The binder covers a patch of a bacterial CGGC domain-containing protein where a glycine-rich loop lies near a proline-rich loop, bordered by helices bearing both charged and nonpolar side chains. It meets this surface mainly with its second and third helices. All structures and effects described here are computed, and none has been checked by experiment.

Target sequence: MSGSGNTKAGDGKKETRLIGIVQCDIAKERCSGFACINSFDKRIDAFEGYGVGIMAVPFNCGGGAGRRVGRSAAHLARVAARKTDIKKEEIVIHLSSCIVTDNGHYPPCPHLDNILEILRRQGFRVRKGSYKSKTASKRREEGRYEDFDWNGEEF

Starting binder sequence: QEEELLRRMEELLARIDDPEDPEELIREMTALSQEFHRIRKKASPSALERYYRFLREENRFVLRNQ

Structure prediction before any mutation:
Amino acid sequence: MSGSGNTKAGDGKKETRLIGIVQCDIAKERCSGFACINSFDKRIDAFEGYGVGIMAVPFNCGGGAGRRVGRSAAHLARVAARKTDIKKEEIVIHLSSCIVTDNGHYPPCPHLDNILEILRRQGFRVRKGSYKSKTASKRREEGRYEDFDWNGEEF
Amino acid sequence: QEEELLRRMEELLARIDDPEDPEELIREMTALSQEFHRIRKKASPSALERYYRFLREENRFVLRNQ
């Protein structure tokens, strides 16, 4: 079974108890981040399949080539381990839709591959996507935007 | 506007092989790539090529100094 944010049965991955939602620094100049949290709360879009009792923590990418993303993700894992019994293997980092897709305001983040590499080196589980805009989805269906695999598992 | 940003990018690129303060250089590169990203949809093709070259060097430098 694959789905946004799900872990396939029998692949050795741990249950998810915490997600971090990385949001684009430039998008946050105008965006409250409500849609990302609302989609998670409803278990829709990139968050389809997530169970109950999962904590969601949004954080800003900090701009640039992924230094801040890496530091923020590491801090999230450290604080979770200190204040709860959540282990790093139970955390999934979602790169939000404003980072990974054409959203009508900006193309995908040009540092995406670097962000992924930093998170891979740190040993994080990563998935792409968050809120799925109906307007952007129509544009993808019409061929105006590039397709996006909402069920992609990165690592 | 785009040419000024690109000129500043070339100045930063000249510093990546022997930076006195790598963390400061990363902050400067981040600020500049974000400024260009805000205007990139209006940028000329030749400006975009120079911008993408800068991004590749920024990516490498950040990974090296991770």

## Trial 1: L63T

Binder L63, on helix 3, rests against target N114, E117 and I118. With threonine there, predicted binding is sharply reduced, and the variant cannot be placed reliably on the target. Threonine is shorter and more polar than leucine, so it probably covers this stretch of target helix poorly. The starting design stays.

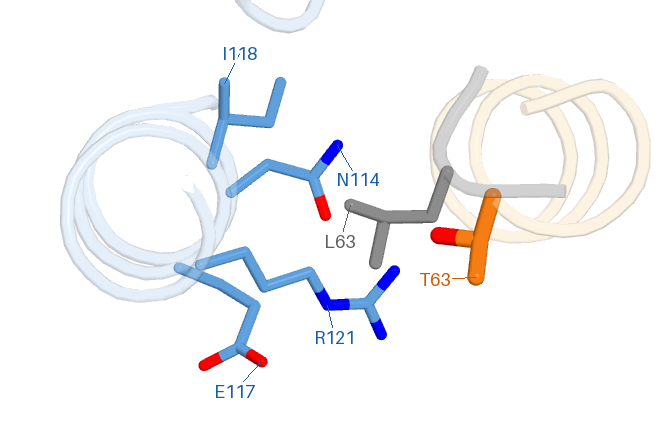
L63T laid onto the earlier pose near target N114, E117, I118 and R121, with the old side chain gray, the new one orange and target residues blue. Dashes in these pictures mark polar contacts in a single prediction; the description keeps to bonds found in a majority of the models.

## Trial 2: I26R+R27D+R40M+V62A

Binder I26 and V62 both lie against target R67, and V62 also meets target A65. Binder R40 touches target P107, while binder R27 has no steady partner. The variant comes out far behind in the prediction, with no dependable binding position. Losing nonpolar contact around target R67 and putting another positive charge beside it could both hurt, but the swaps cannot be separated.

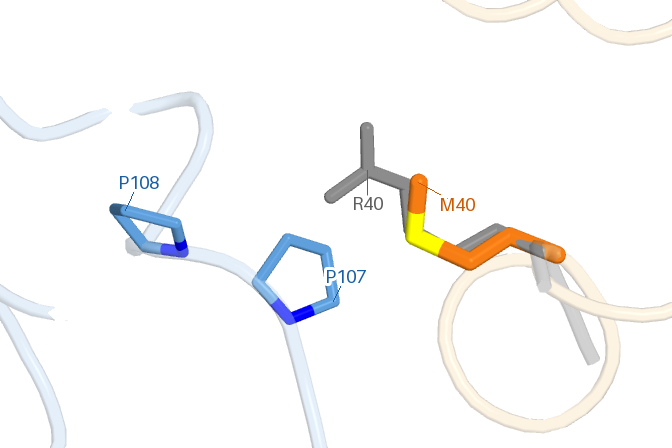
R40M laid onto the earlier pose, beside target P107 and P108.

## Trial 3: I26P+L55Q

Binder I26 leans on target R67, and binder L55 on target P110. The predicted effect of this pair is negative. Q55 still reaches target P110, but P26 has no lasting contact. Proline may disturb helix 2, and glutamine is a more polar partner for a proline ring, so either could contribute.

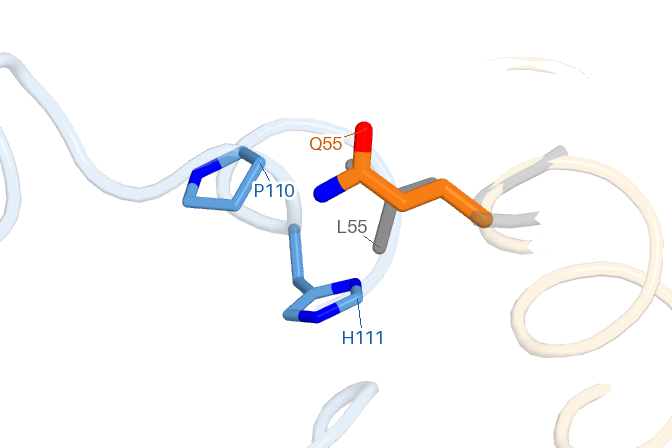
L55Q with target P110 and H111.

## Trial 4: H37W

Binder H37, on helix 2, sits against target I26, P107 and P110. The tryptophan variant outperforms the starting design in silico. W37 keeps those neighbours, although binder K41 loses touch with target P107. The larger ring probably buries more of this nonpolar patch, since proline rings stack well against aromatic faces. H37W is carried forward into the best design so far.

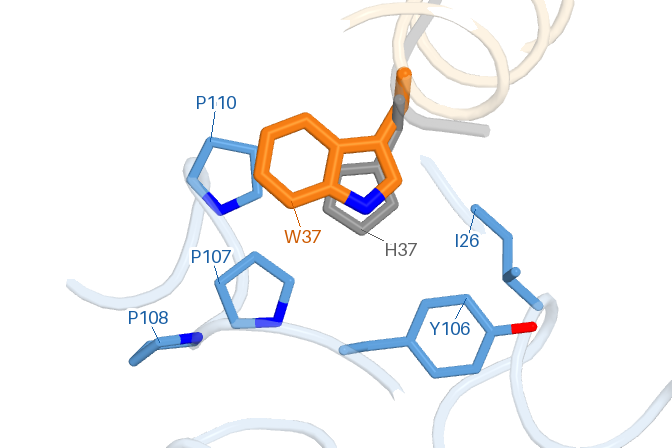
H37W among target I26, Y106, P107, P108 and P110.

## Trial 5: E23Q+I26V+V62F+L63Q

Binder E23 forms salt bridges with target R67 and R71. Binder I26 and V62 flank target R67, with V62 also on target A65. Binder L63 covers target N114, E117 and I118, and now also touches R121, with a backbone hydrogen bond. This variant is expected to be a much weaker binder, and its placement is uncertain. It removes a charge and reshapes several nonpolar contacts at once, so no single cause stands out.

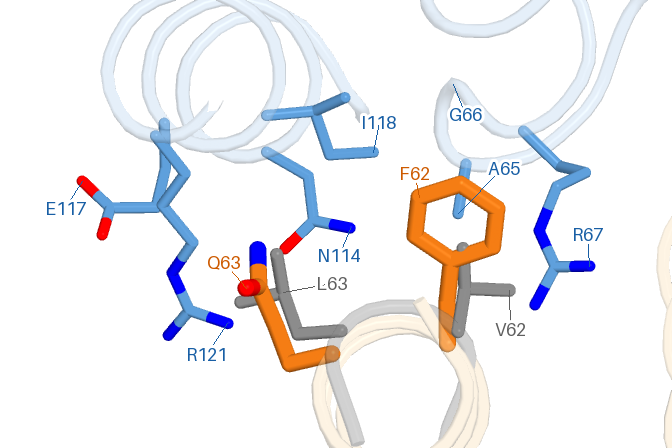
L63Q and V62F laid onto the earlier pose, with target A65, R67, N114, E117, I118 and R121.

## Trial 6: I26V+R40D+E58D+N59T

Binder I26 touches target R67, binder R40 touches target P107, and binder E58 touches target A65. Binder N59 hydrogen-bonds to target H111 and, through a backbone bond, to target N114. The combination underperforms badly in silico and yields no trustworthy complex. Every replacement is shorter than the original, so some of these partners may fall out of reach.

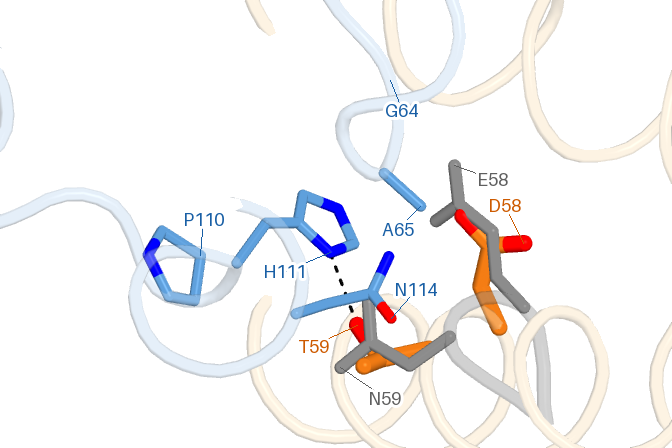
N59T and E58D near target G64, A65, P110, H111 and N114.

## Trial 7: Q34Y

Binder Q34 hydrogen-bonds to target D25 and lies against target I26 and G63. Tyrosine has a strongly negative predicted effect. It keeps the contacts with target I26 and G63 but not the bond to D25. On helix 3, binder N59 and L63 lose their backbone bonds with target N114 and R121. In this setting, the ring may shift how the whole binder sits.

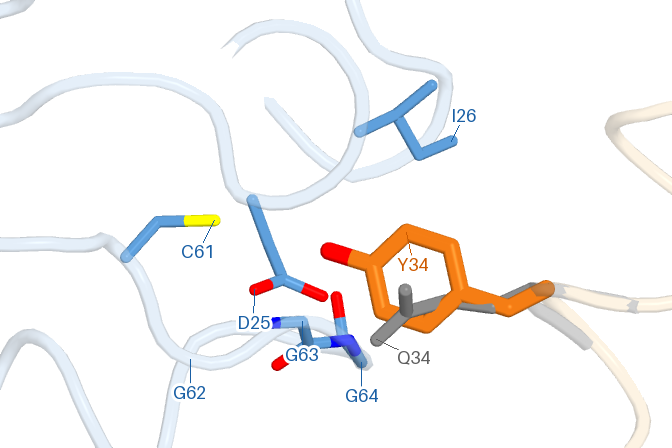
Q34Y beside target D25, I26 and C61 to G64.

## Trial 8: T30I

Binder T30 faces target G63 and G64 in the glycine-rich loop. With isoleucine, predicted binding is greatly reduced, and no reliable arrangement emerges. Glycines let a partner come very close to the backbone, so the extra bulk may not fit while the neighbouring binder residues stay as they are.

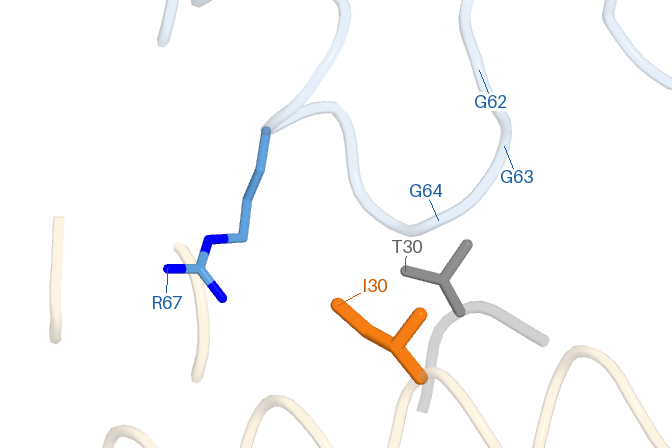
T30I with target G62, G63, G64 and R67.

## Trial 9: Q34Y+V62I

Binder Q34 bonds to target D25 and touches target I26 and G63, while binder V62 contacts target A65 and R67. The pair falls far behind the best design so far in the prediction. Of those partners, Y34 keeps only target I26, and I62 only target R67.

Binder W37 gains target P108 and C109, and binder E58 trades target A65 for a hydrogen bond to H111. Binder T30 leaves target G63, and binder E23 loses its salt bridge to target R71. The binder seems to tilt toward the proline-rich loop at the expense of the glycine-rich one.

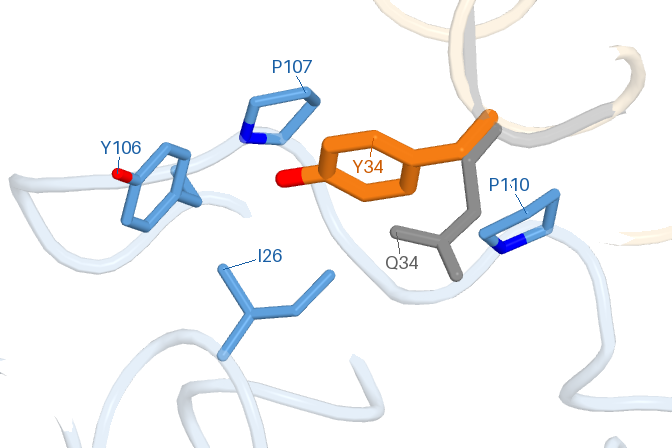
Q34Y, with the old binder laid onto the new pose, near target I26, Y106, P107 and P110.

## Trial 10: E23A+V62A

Binder E23 pairs with target R67 and R71, and binder V62 nestles against target A65 and R67. The double alanine variant is expected to be a far weaker binder, with no well-defined position. Target R67 would lose both a counter-charge and some nonpolar cover, and either loss could matter.

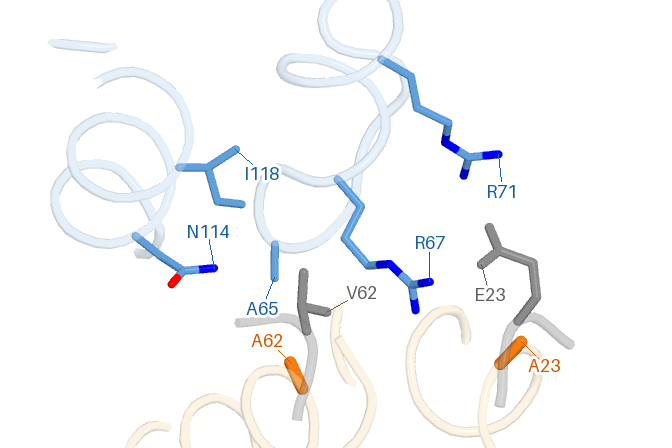
V62A and E23A with target A65, R67, R71, N114 and I118.

## Trial 11: V62I

Here binder V62, next to target A65 and R67, changes alone. The predicted effect is heavily negative, and the complex cannot be modelled with confidence. Isoleucine adds just one carbon, which suggests little spare room in the present arrangement.

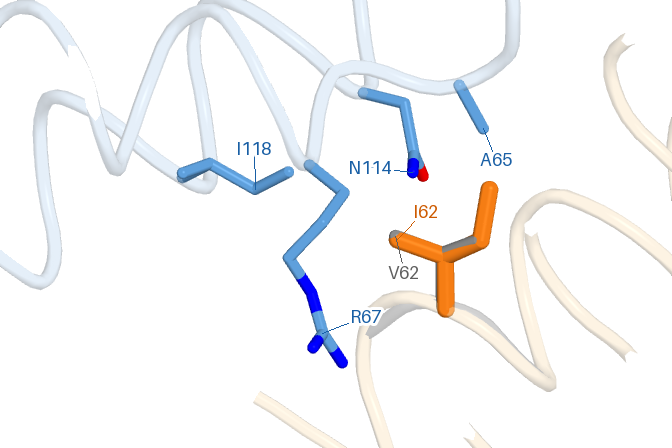
V62I laid onto the earlier pose, near target A65, R67, N114 and I118.

## Trial 12: E23L+S33Q

Binder E23 supplies the salt bridges to target R67 and R71, whereas binder S33 only grazes target G64 and H111. The variant underperforms by a wide margin in silico and finds no convincing fit. Leucine cannot form a salt bridge, and glutamine may crowd a space that serine fits. Their shares of the loss are unknown.

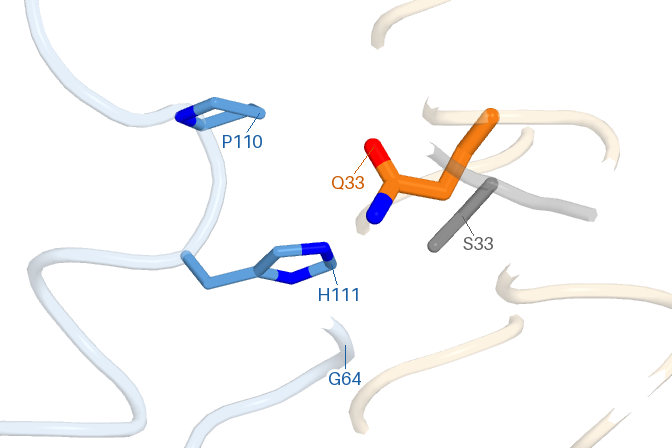
S33Q beside target G64, P110 and H111.

## Trial 13: T30I+Q34Y+R40V+V62I

Binder T30 touches target G63 and G64, and binder Q34 meets target D25, I26 and G63. Binder R40 rests on target P107, and binder V62 on target A65 and R67. Together the swaps come out ahead in the prediction, and all are carried forward.

I30 now lies on target G64 and A65, and Y34 on target I26, G63 and H111. V40 keeps target P107, and I62 keeps R67. Binder S33 gains a hydrogen bond to target H111, and binder W37 reaches target Y106 and C109. The binder gives up the contacts from E23 to target R71 and from E58 to target A65, along with N59's backbone bond to target N114.

T30I, Q34Y and V62I each lowered predicted binding alone, so their effects depend on context. Perhaps they suit a slightly different seating, in which I30 takes over target A65 from binder position 62. R40V is not tested alone, and its part is unknown.

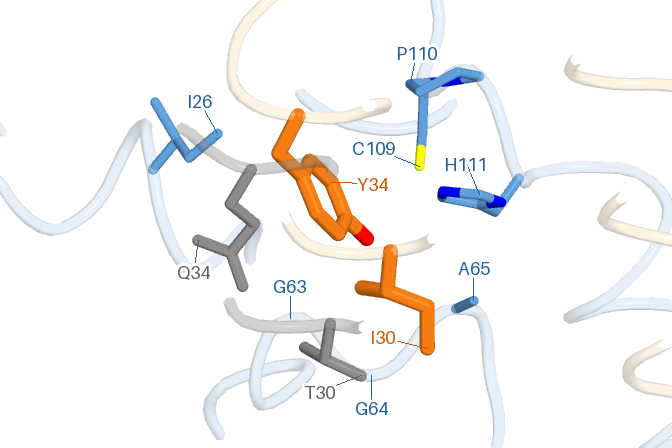
Q34Y and T30I among target I26, G63, G64, A65, C109, P110 and H111.

## Trial 14: L63P

Binder L63 spans target N114, E117, I118 and R121. With proline, predicted binding is reduced. P63 merely brushes target R67, which binder E23 and I26 no longer contact. Binder R38 loses target Y106, while binder Y34 gains target C109 and P110. Like threonine, proline lacks leucine's reach, and it may also distort the end of helix 3.

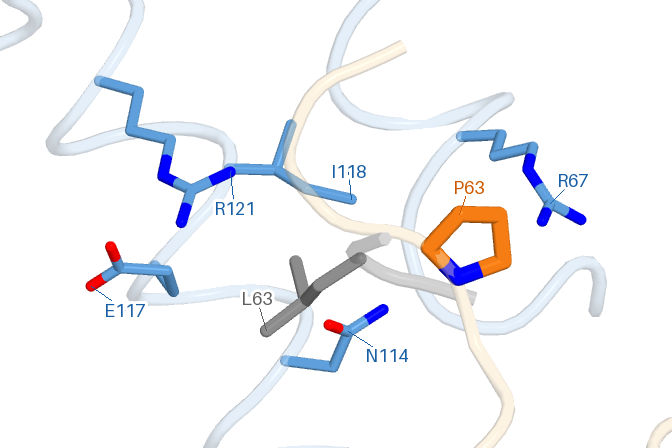
L63P near target R67, N114, E117, I118 and R121.

## Trial 15: E58A+N65Y

Both binder residues are on helix 3, where E58 now only skims target H111 and N65 has no steady contact. The variant is expected to be a much stronger binder and becomes the best design so far.

Neither new side chain holds a contact with the target. Elsewhere, binder Y34 gains a hydrogen bond to the backbone of target A65. Binder N59 gains one to the backbone of target P110 and recovers its bond with N114, while binder R38 loses target Y106. The benefit looks indirect, perhaps from a closer seating of helix 3, but the contacts do not show which swap is responsible.

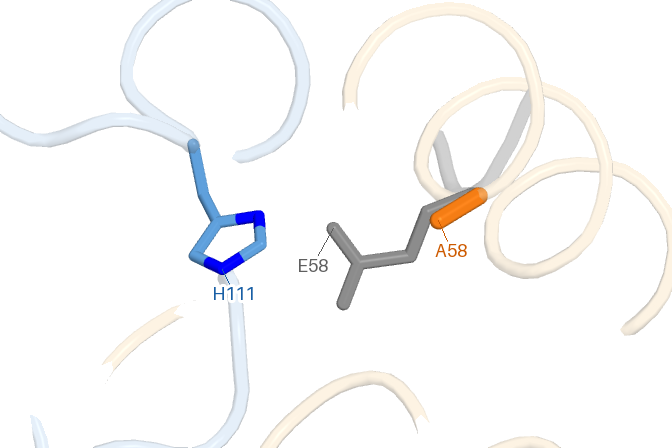
E58A beside target H111.

## Trial 16: K41R

Binder K41, on helix 2, forms a salt bridge with target D102, hydrogen-bonds to Y145 and lies along H105, Y106 and P107. With arginine, predicted binding is essentially unchanged. R41 keeps the salt bridge and the contacts with target Y106 and P107, exchanging H105 and Y145 for hydrogen bonds to the backbone of N103 and Y106. Either long, positive side chain appears to serve, and K41 stays.

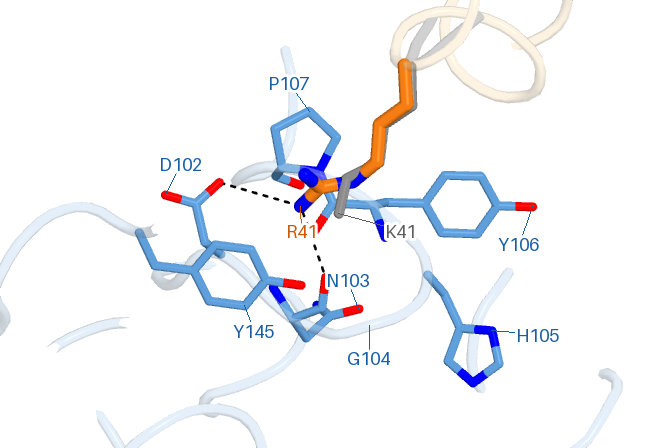
K41R with target D102 to P107 and Y145.

## The resulting design

The overall best is the design from trial 15, carrying T30I+Q34Y+H37W+R40V+E58A+V62I+N65Y. It comes out far ahead of the start in the prediction, with a confidently modelled interface.

Final binder sequence: QEEELLRRMEELLARIDDPEDPEELIREMIALSYEFWRIVKKASPSALERYYRFLREANRFILRYQ

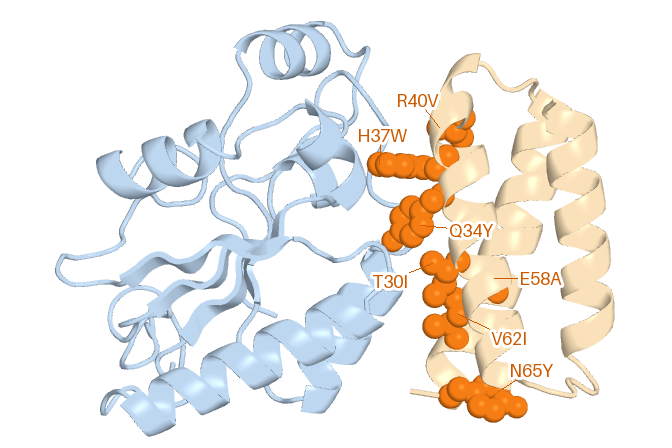
The final complex, with the target pale blue, the binder pale orange and side chains that differ from the start as orange spheres.

## What this target wants

The predictions favor a large aromatic side chain at binder position 37, where tryptophan ends up covering target C24, I26 and the loop from Y106 to P110. Binder V40 and L55 add nonpolar contact with that loop's prolines. At binder position 63, leucine is preferred against target N114, E117 and I118.

Around target R67, the favored design keeps an acid at binder position 23 and nonpolar side chains at 26 and 62, although 23 and 26 were only changed alongside other positions. Binder S33 and N59 supply hydrogen bonds to target H111. Binder R38 pairs with target E29, and either lysine or arginine at binder position 41 pairs with target D102.

Near the glycine-rich loop, the predictions favor binder I30, Y34 and I62 as a set with V40, and they favor A58 with Y65 as a pair. They argue against introducing I30, Y34 or I62 alone, against threonine or proline at binder position 63, and against combinations that strip charge or nonpolar cover from target R67.